# Interface edits in a minibinder against peptidyl-tRNA hydrolase

The target is peptidyl-tRNA hydrolase from Actinomycetes.

Target sequence: MQLVLLRDKRFPAREVDACEAAARAVVSLLDDPRTAPGGPWHDAVQQWSDKRIRKIVRRASGKRWDDVQALDGVTVSQYPPADAAPGTGPAMVRAFVPAPVHPQPKQIDKLQVAGTNLPADGQSATSDSVVTIEINPRTNMTTGKACAQCGHAAQLAHEAMSTGTDDDRRALENWRRDGFRVRVVTPTVAHWDADIARVRVVDAGFTEFDGPTATTRARW

Starting binder sequence: SESKKIARELVEKLKAMTDPEEHDDALTDAKKKVGHYIFSLQEALKLFPDNAEYKKELAEALAVNEGLFDIDTALADGDITIEEAIELIEALIQ

The predicted pose of the binder on its target:
């Protein structure tokens, strides 16, 4: 699945807001009525899910950001708190309906994958979200990697809730009603080591169940 | 350096082209070549983390990469002409 993060050098977003926007965009796409059986996105998303596929975060500025809006997907904005540093802008992420095979659309293919890190200081402005995503405090990820890992943690939480207990399905309904908001945190090393979440993501890509090397976790 | 060689070749292609679609394709190709070179340097630095030449080449390639993406955006937005884009790319080579 391709994700595109808006890059605005004049008003850079915070990394935590980008991670929250990426997670919301991924889950909002997966839960969209157009992704449901019989919907126009269903077959593409199903084929992508069956192949143990990765998320790739790219960046776009100016006209290149406008160009990708013509492709099927979901855009989420995540706003900084009122007390954020002057010149902080909103994070905006578009998640795209997966292409069935290569090549990618030219509008996506030309976009930068590797990139400038966003400001990582500051805490989430999200409160009372159903889902919390934890970033491993021992990892040193670029913003693009962190967004991809948070998106994957949100996807796995959505899948676990969908197939879980009646309480899990109720939590999913509440999360959907809340617009799939998430709170992204980087816990202390002590807190990370003390409590293992139900959902874990490994940095090395497509392994969903690797133990102590997890990059992100999800709780609800 | 390989990143500067790629940028020089791009300048030559852009000077020879008059079609905006050809300019876009040439910029895209150059960005992909620089990205591949960056990846190869990052892999080499895993094996030889203190190699001064690889560190210098990587820093230069990253600067060229950032410049090419900024120039591409400015050109696509209509903020600069193709002639101005060529001049800015030539400045990255120095």
């Amino acid at each position: 699945m391709q994700l595109v993060l808006l890059r605005d050098k004049r008003f850079p977003a915070r990394e935590v807001d980008a991670c929250e926007a990426a997670a919301r965009a991924v889950v909002s796409l997966l839960d969209d009525p157009r992704t449901a059986p019989g919907g126009p996105w269903h077959d593409a998303v199903q084929q992508w899910s069956d192949k143990r596929i990765r998320k790739i975060v790219r960046r776009a500025s100016g006209k290149r950001w406008d160009d990708v809006q013509a492709l099927d997907g979901v855009t989420v904005s995540q706003y900084p708190p009122a007390d954020a540093a002057p010149g902080t802008g909103p994070a905006m992420v578009r998640a795209f309906v997966p292409a069935p095979v290569h090549p990618q659309p030219k509008q996506i293919d030309k976009l930068q994958v590797a990139g400038t890190n966003l400001p990582a200081d500051g805490q989430s402005a999200t409160s009372d979200s159903v889902v919390t995503i934890e970033i491993n405090p021992r990892t040193n990820m670029t913003t693009g990697k962190a967004c991809a890992q948070c998106g994957h943690a949100a996807q796995l939480a959505h899948e676990a809730m969908s197939t879980g207990t009646d309480d899990d399905r109720r939590a999913l309904e509440n999360w959907r009603r809340d617009g799939f908001r998430v709170r992204v945190v980087t816990p202390t090393v002590a807190h990370w080591d003390a409590d293992i979440a139900r959902v874990r993501v490994v940095d090395a890509g497509f392994t969903e169940f690797d133990g102590p090397t997890a990059t992100t976790r999800a709780r609800w | 350096s390989e990143s500067k060689k790629i940028a020089r070749e791009l300048v030559e292609k852009l000077k020879a082209m008059t079609d905006p679609e050809e300019h876009d394709d040439a910029l895209t190709d150059a960005k992909k070549k620089v990205g591949h070179y960056i990846f190869s340097l990052q892999e080499a630095l895993k094996l030889f983390p203190d190699n001064a030449e690889y560190k210098k080449e990587l820093a230069e390639a990253l600067a060229v990469n950032e410049g090419l993406f900024d120039i591409d955006t400015a050109l696509a937005d209509g903020d600069i002409t193709i002639e101005e884009a060529i001049e800015l790319i030539e400045a990255l080579i120095q």

All structures and effects on binding described here come from computation, and none has been measured.

## The lysine patch and the Gln112 loop

The first variant makes the edit E21K in helix 2 of the binder, where Glu21 only grazes target Lys106. The edit is expected to enhance affinity, and this variant replaces the starting design as the baseline. Lys21 sits near the like charge of Lys106, so local chemistry does not explain the gain. Changes elsewhere may contribute: binder Asn65 gains hydrogen bonds to target Gln112 and Ala114, and binder Lys32 settles against target Asp109, although binder Asp70 loses its salt bridge to target Arg7.

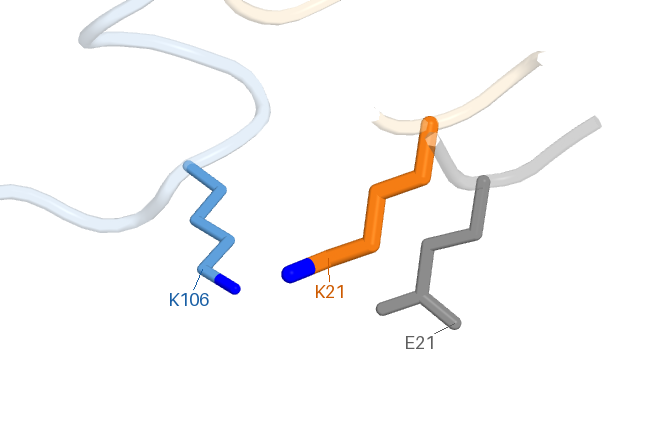
E21K beside target Lys106, with the old side chain in gray, the new one in orange and the target in blue. In every panel, a dashed line is a polar contact in that particular model; the text goes by what most predictions agree on, which may be fewer bonds.

K31V/E66K alters helices 2 and 3. Binder Lys31 hydrogen-bonds to the backbone of target Lys110 and rests on Gln112, while binder Glu66 forms salt bridges with target Arg7, Lys9 and Arg59. The result is a large predicted loss, and the baseline stands. The variant cannot be placed reliably on the target. A lysine facing that basic cluster is probably repelled, but its effect cannot be separated from that of the valine.

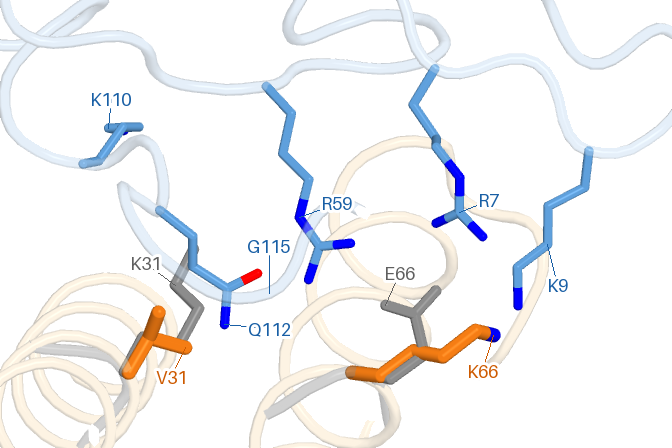
E66K and K31V laid onto the baseline pose, with target Arg7, Lys9, Arg59, Lys110 and Gln112.

In I38L/E66W/D72Y, the binder residues replaced are Ile38, which lies against target Ala114, Glu66 at the basic cluster, and Asp72, which pairs with target Arg64. The combination is predicted to destabilize the complex severely and is dropped. No dependable binding mode emerges, plausibly because bulky aromatics replace acids that complemented the target's positive charge.

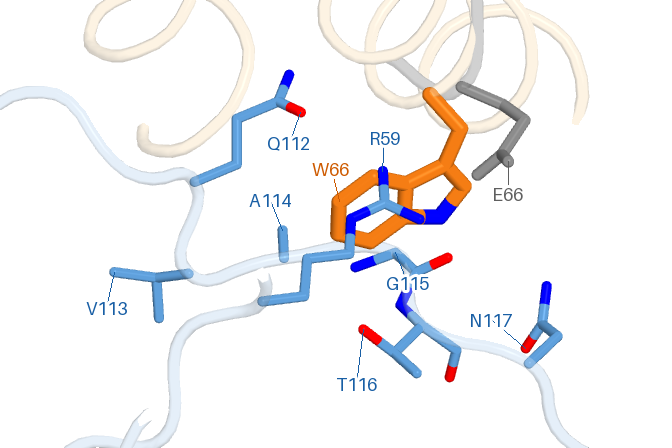
E66W laid onto the baseline pose, with target Arg59 and residues Gln112 to Asn117.

K31I/I38M changes the helix 2 residues that meet target Lys110 and Gln112 (Lys31) and target Ala114 (Ile38). A large predicted gain follows, and both edits enter the baseline. Ile31 stays against Gln112 without the hydrogen bond to Lys110, and Met38 brushes target Ala114 and Gly115. Binder Phe69 gains contact with target Lys9, while binder Glu66 loses its bridge to target Arg7. These modest changes do not readily explain so large an effect, and neither edit can be credited alone.

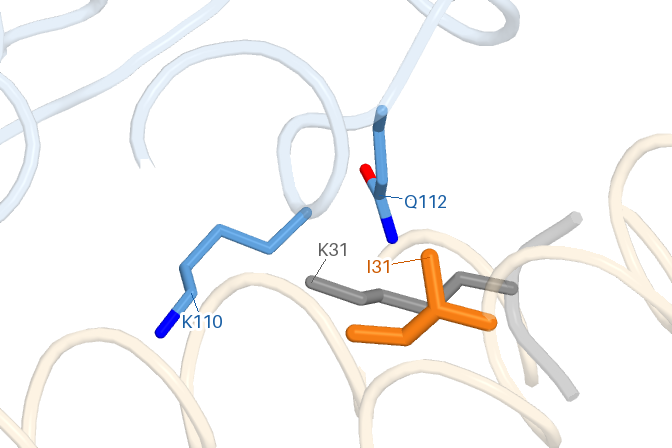
K31I with target Lys110 and Gln112.

## Helix 3 along the basic surface

M38I/N65Y/F69H replaces binder Met38, with its light contacts, along with Asn65 and Phe69. Asn65 hydrogen-bonds to target Gln112 and the Ala114 backbone, and Phe69 nestles among target Arg7, Lys9, Arg59, Ala60 and Gln112. This variant is expected to reduce affinity sharply and is set aside. Its position on the target is uncertain. Tyrosine may be too large to reproduce the asparagine's hydrogen bonds, and the more polar histidine may fill the phenylalanine's site poorly.

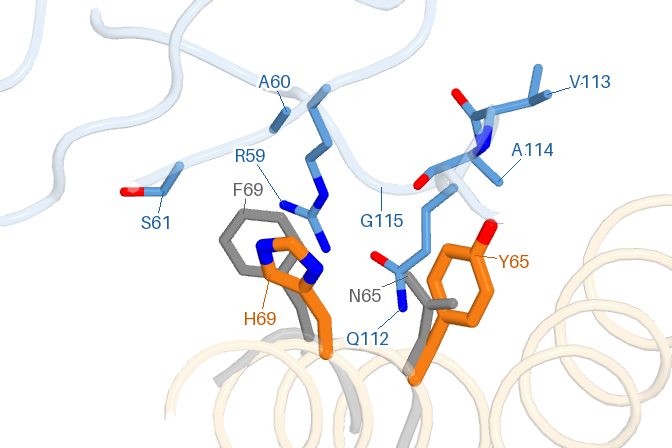
F69H and N65Y laid onto the baseline pose, with target Arg59 to Ser61 and Gln112 to Gly115.

The next variant is H36F/D70E/T73N. In the binder, His36 has no persistent partner, Asp70 forms a salt bridge with target Lys9, and Thr73 leans on target Ser61. The predicted loss is large, so the baseline is unchanged. With no trustworthy model of the complex, the cause is unclear. Glutamate preserves the charge at position 70, so side-chain length or shape in helix 3 may matter, though Phe36 could also contribute.

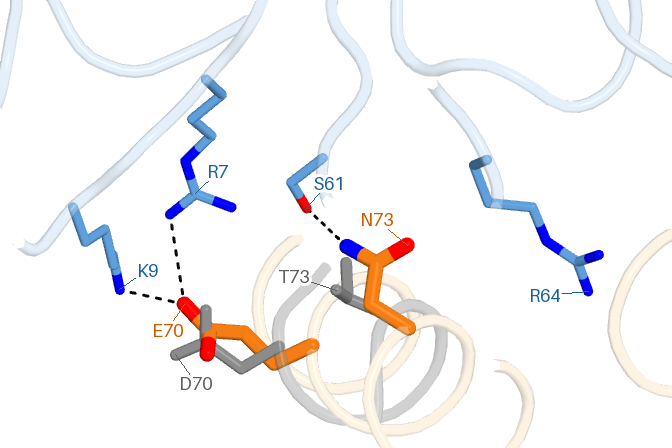
D70E and T73N with target Arg7, Lys9, Ser61 and Arg64.

D77N removes the charge from binder Asp77, a helix 3 residue that hydrogen-bonds to the backbone of target Lys63. The edit is predicted to destabilize the complex and is not adopted here. Asn77 keeps that bond, but binder Asn65 loses its bond to the backbone of target Ala114. The contacts at the edited site do not account for the result.

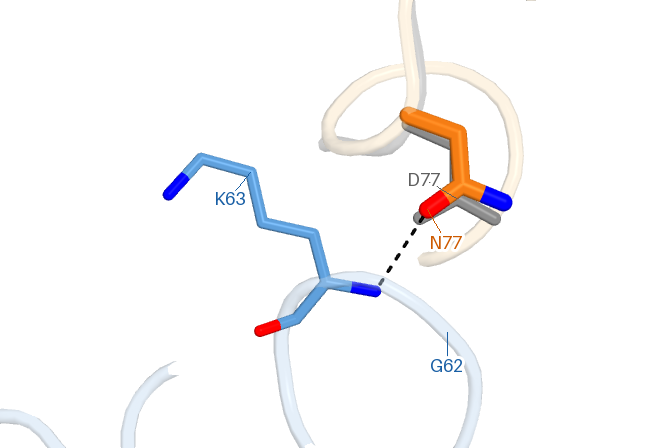
D77N with target Gly62 and Lys63.

## The Glu208 edge and the backbone contacts

K46E reverses the charge of binder Lys46, which lies in helix 2 against target Glu208. It is expected to reduce affinity, and the baseline is retained. Glu46 contacts target Phe206 instead, binder Met38 closes on target Gly115, and the bond from binder Asn65 to target Ala114 is again absent. Repulsion between the new acid and Glu208 is a plausible cause.

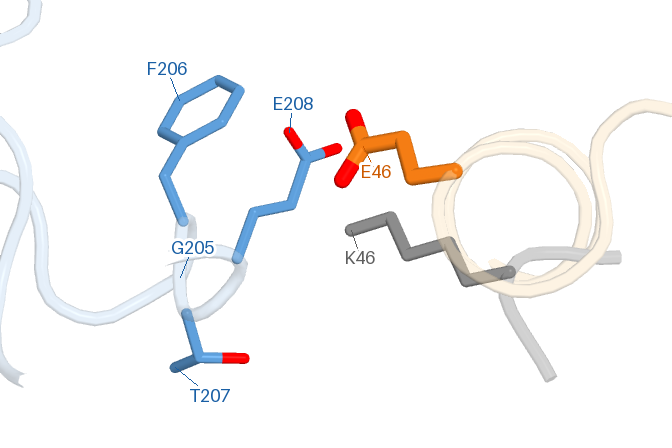
K46E with target Gly205, Phe206, Thr207 and Glu208.

I31K/K46Q/D77N restores lysine in place of binder Ile31, which rests on target Gln112. It also neutralizes binder Lys46, beside target Glu208, and binder Asp77, at the backbone of target Lys63. Together the edits give a predicted gain, and all three join the baseline. Lys31 recovers its hydrogen bond to the backbone of target Lys110, despite the like charge of target Arg64 nearby. Gln46 only skims Glu208, and Asn77 keeps its backbone contact. Binder Glu66 gains a hydrogen bond to target Thr116, while binder Asn65 loses its bond to target Ala114. Since D77N alone is unfavorable, the benefit probably comes from the other edits or from the combination.

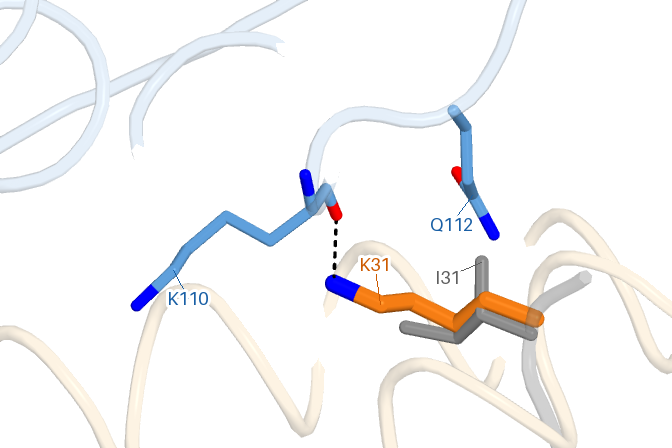
I31K with target Lys110 and Gln112.

K31Y/N77Q enlarges the binder residues that hydrogen-bond to the target backbone at Lys110 and Lys63, respectively. The pair is predicted to destabilize the complex greatly and is discarded. Gln77 keeps its bond and adds packing against target Gly62 and Lys63, whereas Tyr31 retains only contact with target Gln112. That target residue also loses its backbone hydrogen bond with binder Asn65 and its packing with binder Phe69. The tyrosine ring may disturb the fit around Gln112, although its effect is not isolated.

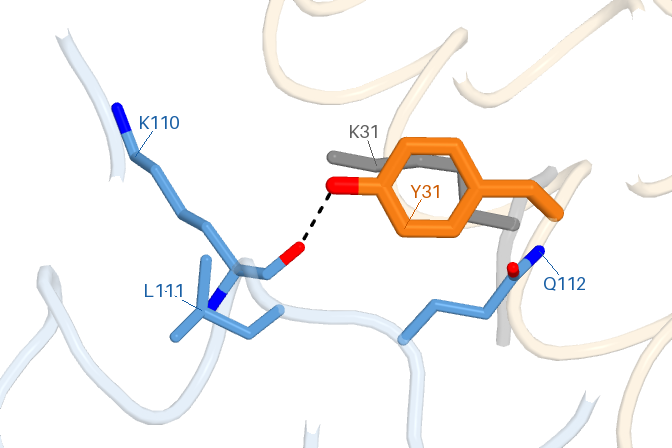
K31Y with target Lys110, Leu111 and Gln112.

## The site around binder Phe69 and its flanks

F69D puts a small acid in place of binder Phe69, whose ring now contacts target Arg7, Lys9, Arg59, Ala60, Ser61 and Gln112. The outcome is a large predicted loss, and phenylalanine stays. Asp69 forms a salt bridge with Arg59, and binder Glu66 regains Arg7, but the ring's broad packing disappears. Backbone hydrogen bonds linking binder Lys31 to target Lys110 and binder Asn65 to target Gln112 also go. Filling this site appears to matter more than matching its charge.

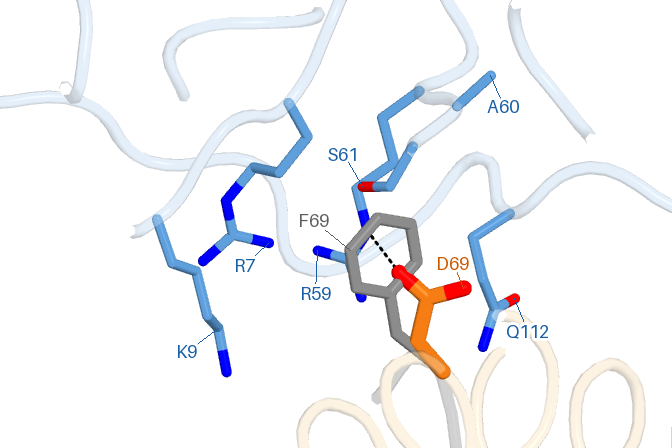
F69D with target Arg7, Lys9, Arg59, Ala60, Ser61 and Gln112.

F39E introduces an acid at binder Phe39, which sits in helix 2 against target Val113. Predicted affinity is essentially unchanged, and the edit is not carried forward. Glu39 and binder Met38 rest on target Ala114, and binder Asn65 regains its bond to that residue, while binder Glu66 loses its bond to target Thr116. These shifts may offset one another, and the ring at position 39 seems dispensable.

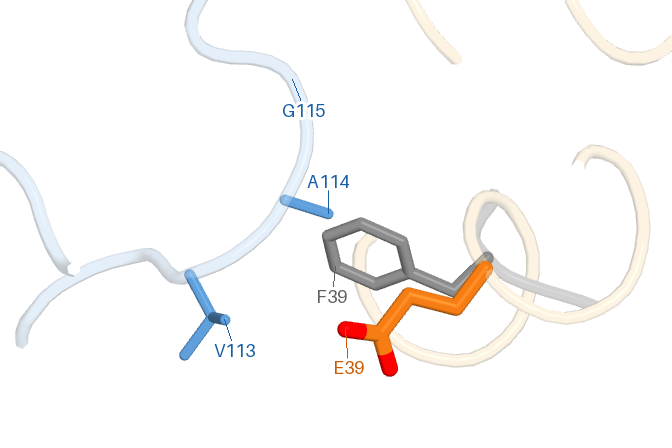
F39E with target Val113, Ala114 and Gly115.

F69Y adds a hydroxyl to the binder ring lodged between the target's basic cluster and Gln112. It is expected to reduce affinity markedly and is rejected. Tyr69 lies against target Leu111 and Gln112 and hydrogen-bonds to the Gln112 backbone, giving up the ring's other contacts. Binder Glu66 loses its bridge to target Lys9, and binder Asn65 its backbone bond with Gln112. The original site probably cannot accommodate the hydroxyl.

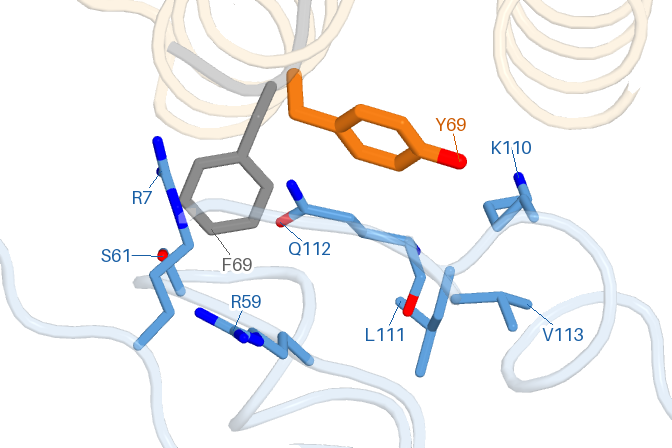
F69Y with target Arg7, Arg59, Ser61 and Lys110 to Val113.

F39H/Q46M edits binder Phe39, on target Val113, and binder Gln46, at the fringe of target Glu208. The variant is predicted to leave the complex about as stable as before, so the baseline holds. Neither new residue keeps a consistent contact with the target, which suggests that Phe39 and Gln46 contribute little directly.

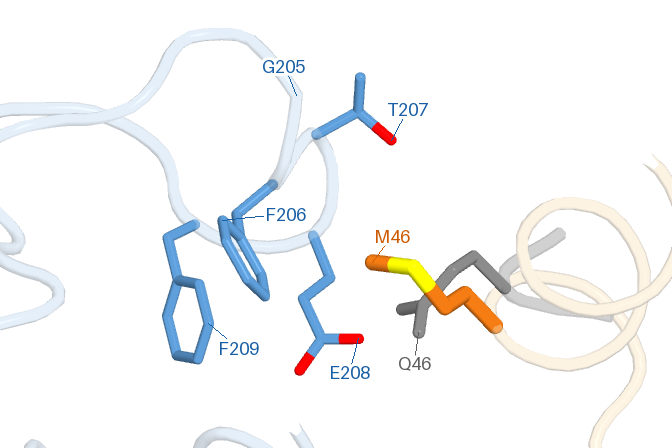
Q46M with target residues Gly205 to Phe209.

L62N/A76Q places amides in helix 3, where Leu62 lightly meets target Gly115 and Thr116, and Ala76 abuts target Arg64. There is no clear predicted gain or loss, and neither edit is kept. Asn62 stays marginally in touch with Gly115, and Gln76 extends across target Lys63 and Arg64. Helix 2 gains some packing, but binder Glu66 loses its bond to Thr116. Both positions seem to tolerate a polar side chain, at least together.

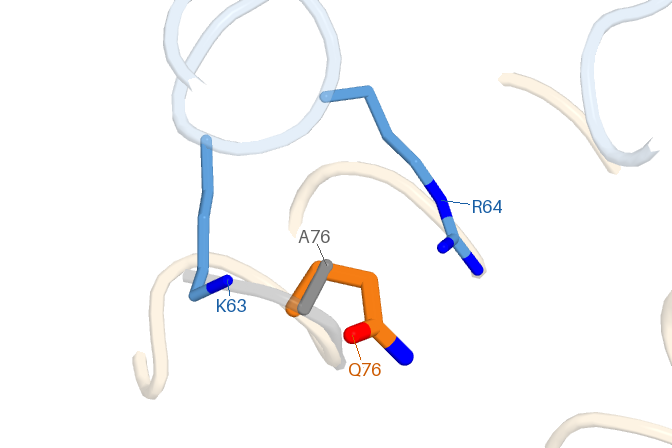
A76Q with target Lys63 and Arg64.

F69W substitutes a larger aromatic for binder Phe69 in its site among target Arg7, Lys9, Arg59 to Ser61 and Gln112. The edit is predicted to destabilize the complex strongly, leaving the baseline in place. No reliable bound arrangement is found. As with tyrosine, the likely problem is a side chain too large for the space.

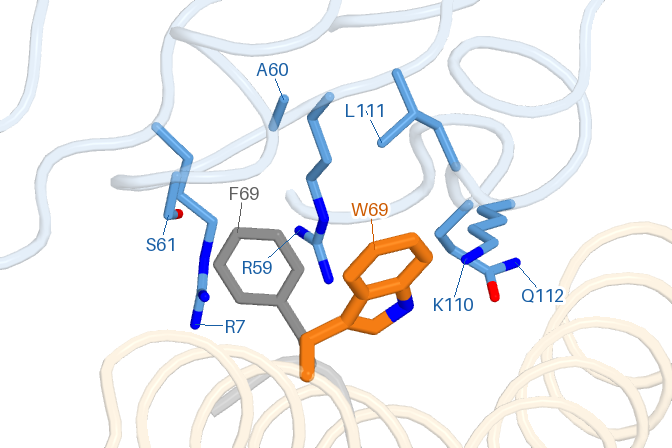
F69W with target Arg7, Arg59 to Ser61 and Lys110 to Gln112.

## The charge pairs at target Asp109 and Arg64

K32L/D72I makes binder Lys32 and Asp72 hydrophobic. They form salt bridges with target Asp109 and Arg64, respectively. A large predicted loss results, and the edits are not retained. The binder has no well-defined placement on the target. Aliphatic side chains probably leave those target charges without suitable partners, though the share of each edit is unknown.

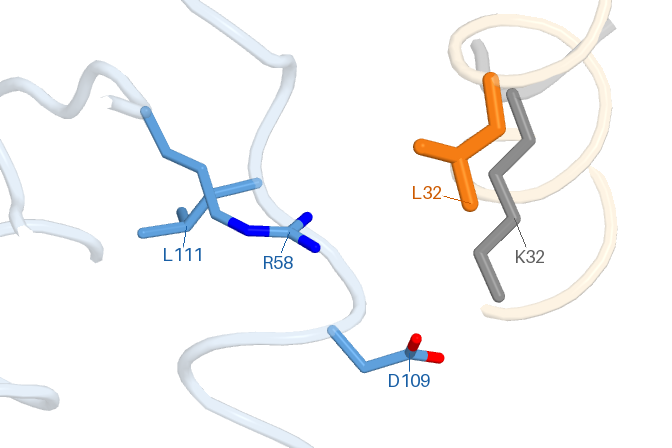
K32L laid onto the baseline pose, with target Arg58, Asp109 and Leu111.

## The interface as a whole

The best design is the baseline established by I31K/K46Q/D77N. It differs from the start by E21K/I38M/K46Q/D77N, a combination expected to enhance affinity greatly.

Final binder sequence: SESKKIARELVEKLKAMTDPKEHDDALTDAKKKVGHYMFSLQEALQLFPDNAEYKKELAEALAVNEGLFDIDTALANGDITIEEAIELIEALIQ

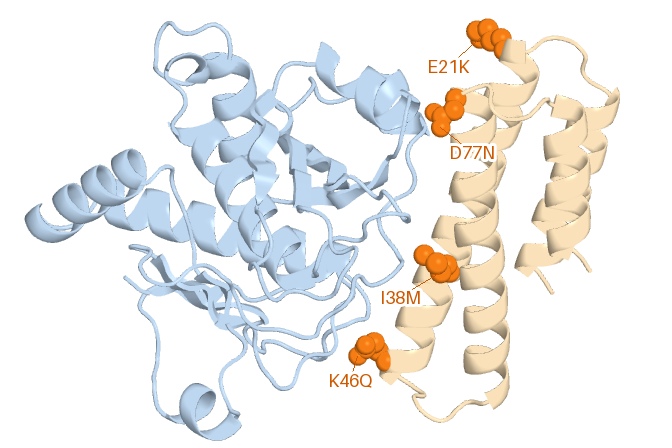
The final complex, with the target in pale blue, the binder in pale orange and side chains that differ from the start as orange spheres.

The predictions favor a binder built around phenylalanine at position 69, seated between the target's basic cluster and Gln112. Aspartate, tyrosine and tryptophan each bring a large predicted loss there on their own. Around this ring, the favored helix 3 is acidic: Glu66 pairs with target Lys9 and Arg59, Asp70 with target Lys9, and Asp72 with target Arg64. Compact polar residues complete that face, with Asn65 at target Gln112, Thr73 at target Ser61 and Asn77 at the backbone of target Lys63. Support for most of these surrounding positions comes from combined edits and is less certain.

On helix 2, the favored design pairs Lys32 with target Asp109, and the unedited Asp24 with target Arg64 and Lys110. Position 31 lies against target Gln112, with lysine or isoleucine in the favored variants, and Met38 meets target Gly115. Binder positions 39, 62 and 76 appear permissive, and position 46 accepts neutral residues. The predictions argue against an acid facing target Glu208, against bulky rings in place of the binder's hydrogen-bonding residues around target Gln112, and against exchanging the salt bridges of binder Lys32, Glu66 and Asp72 for hydrophobic or like-charged side chains.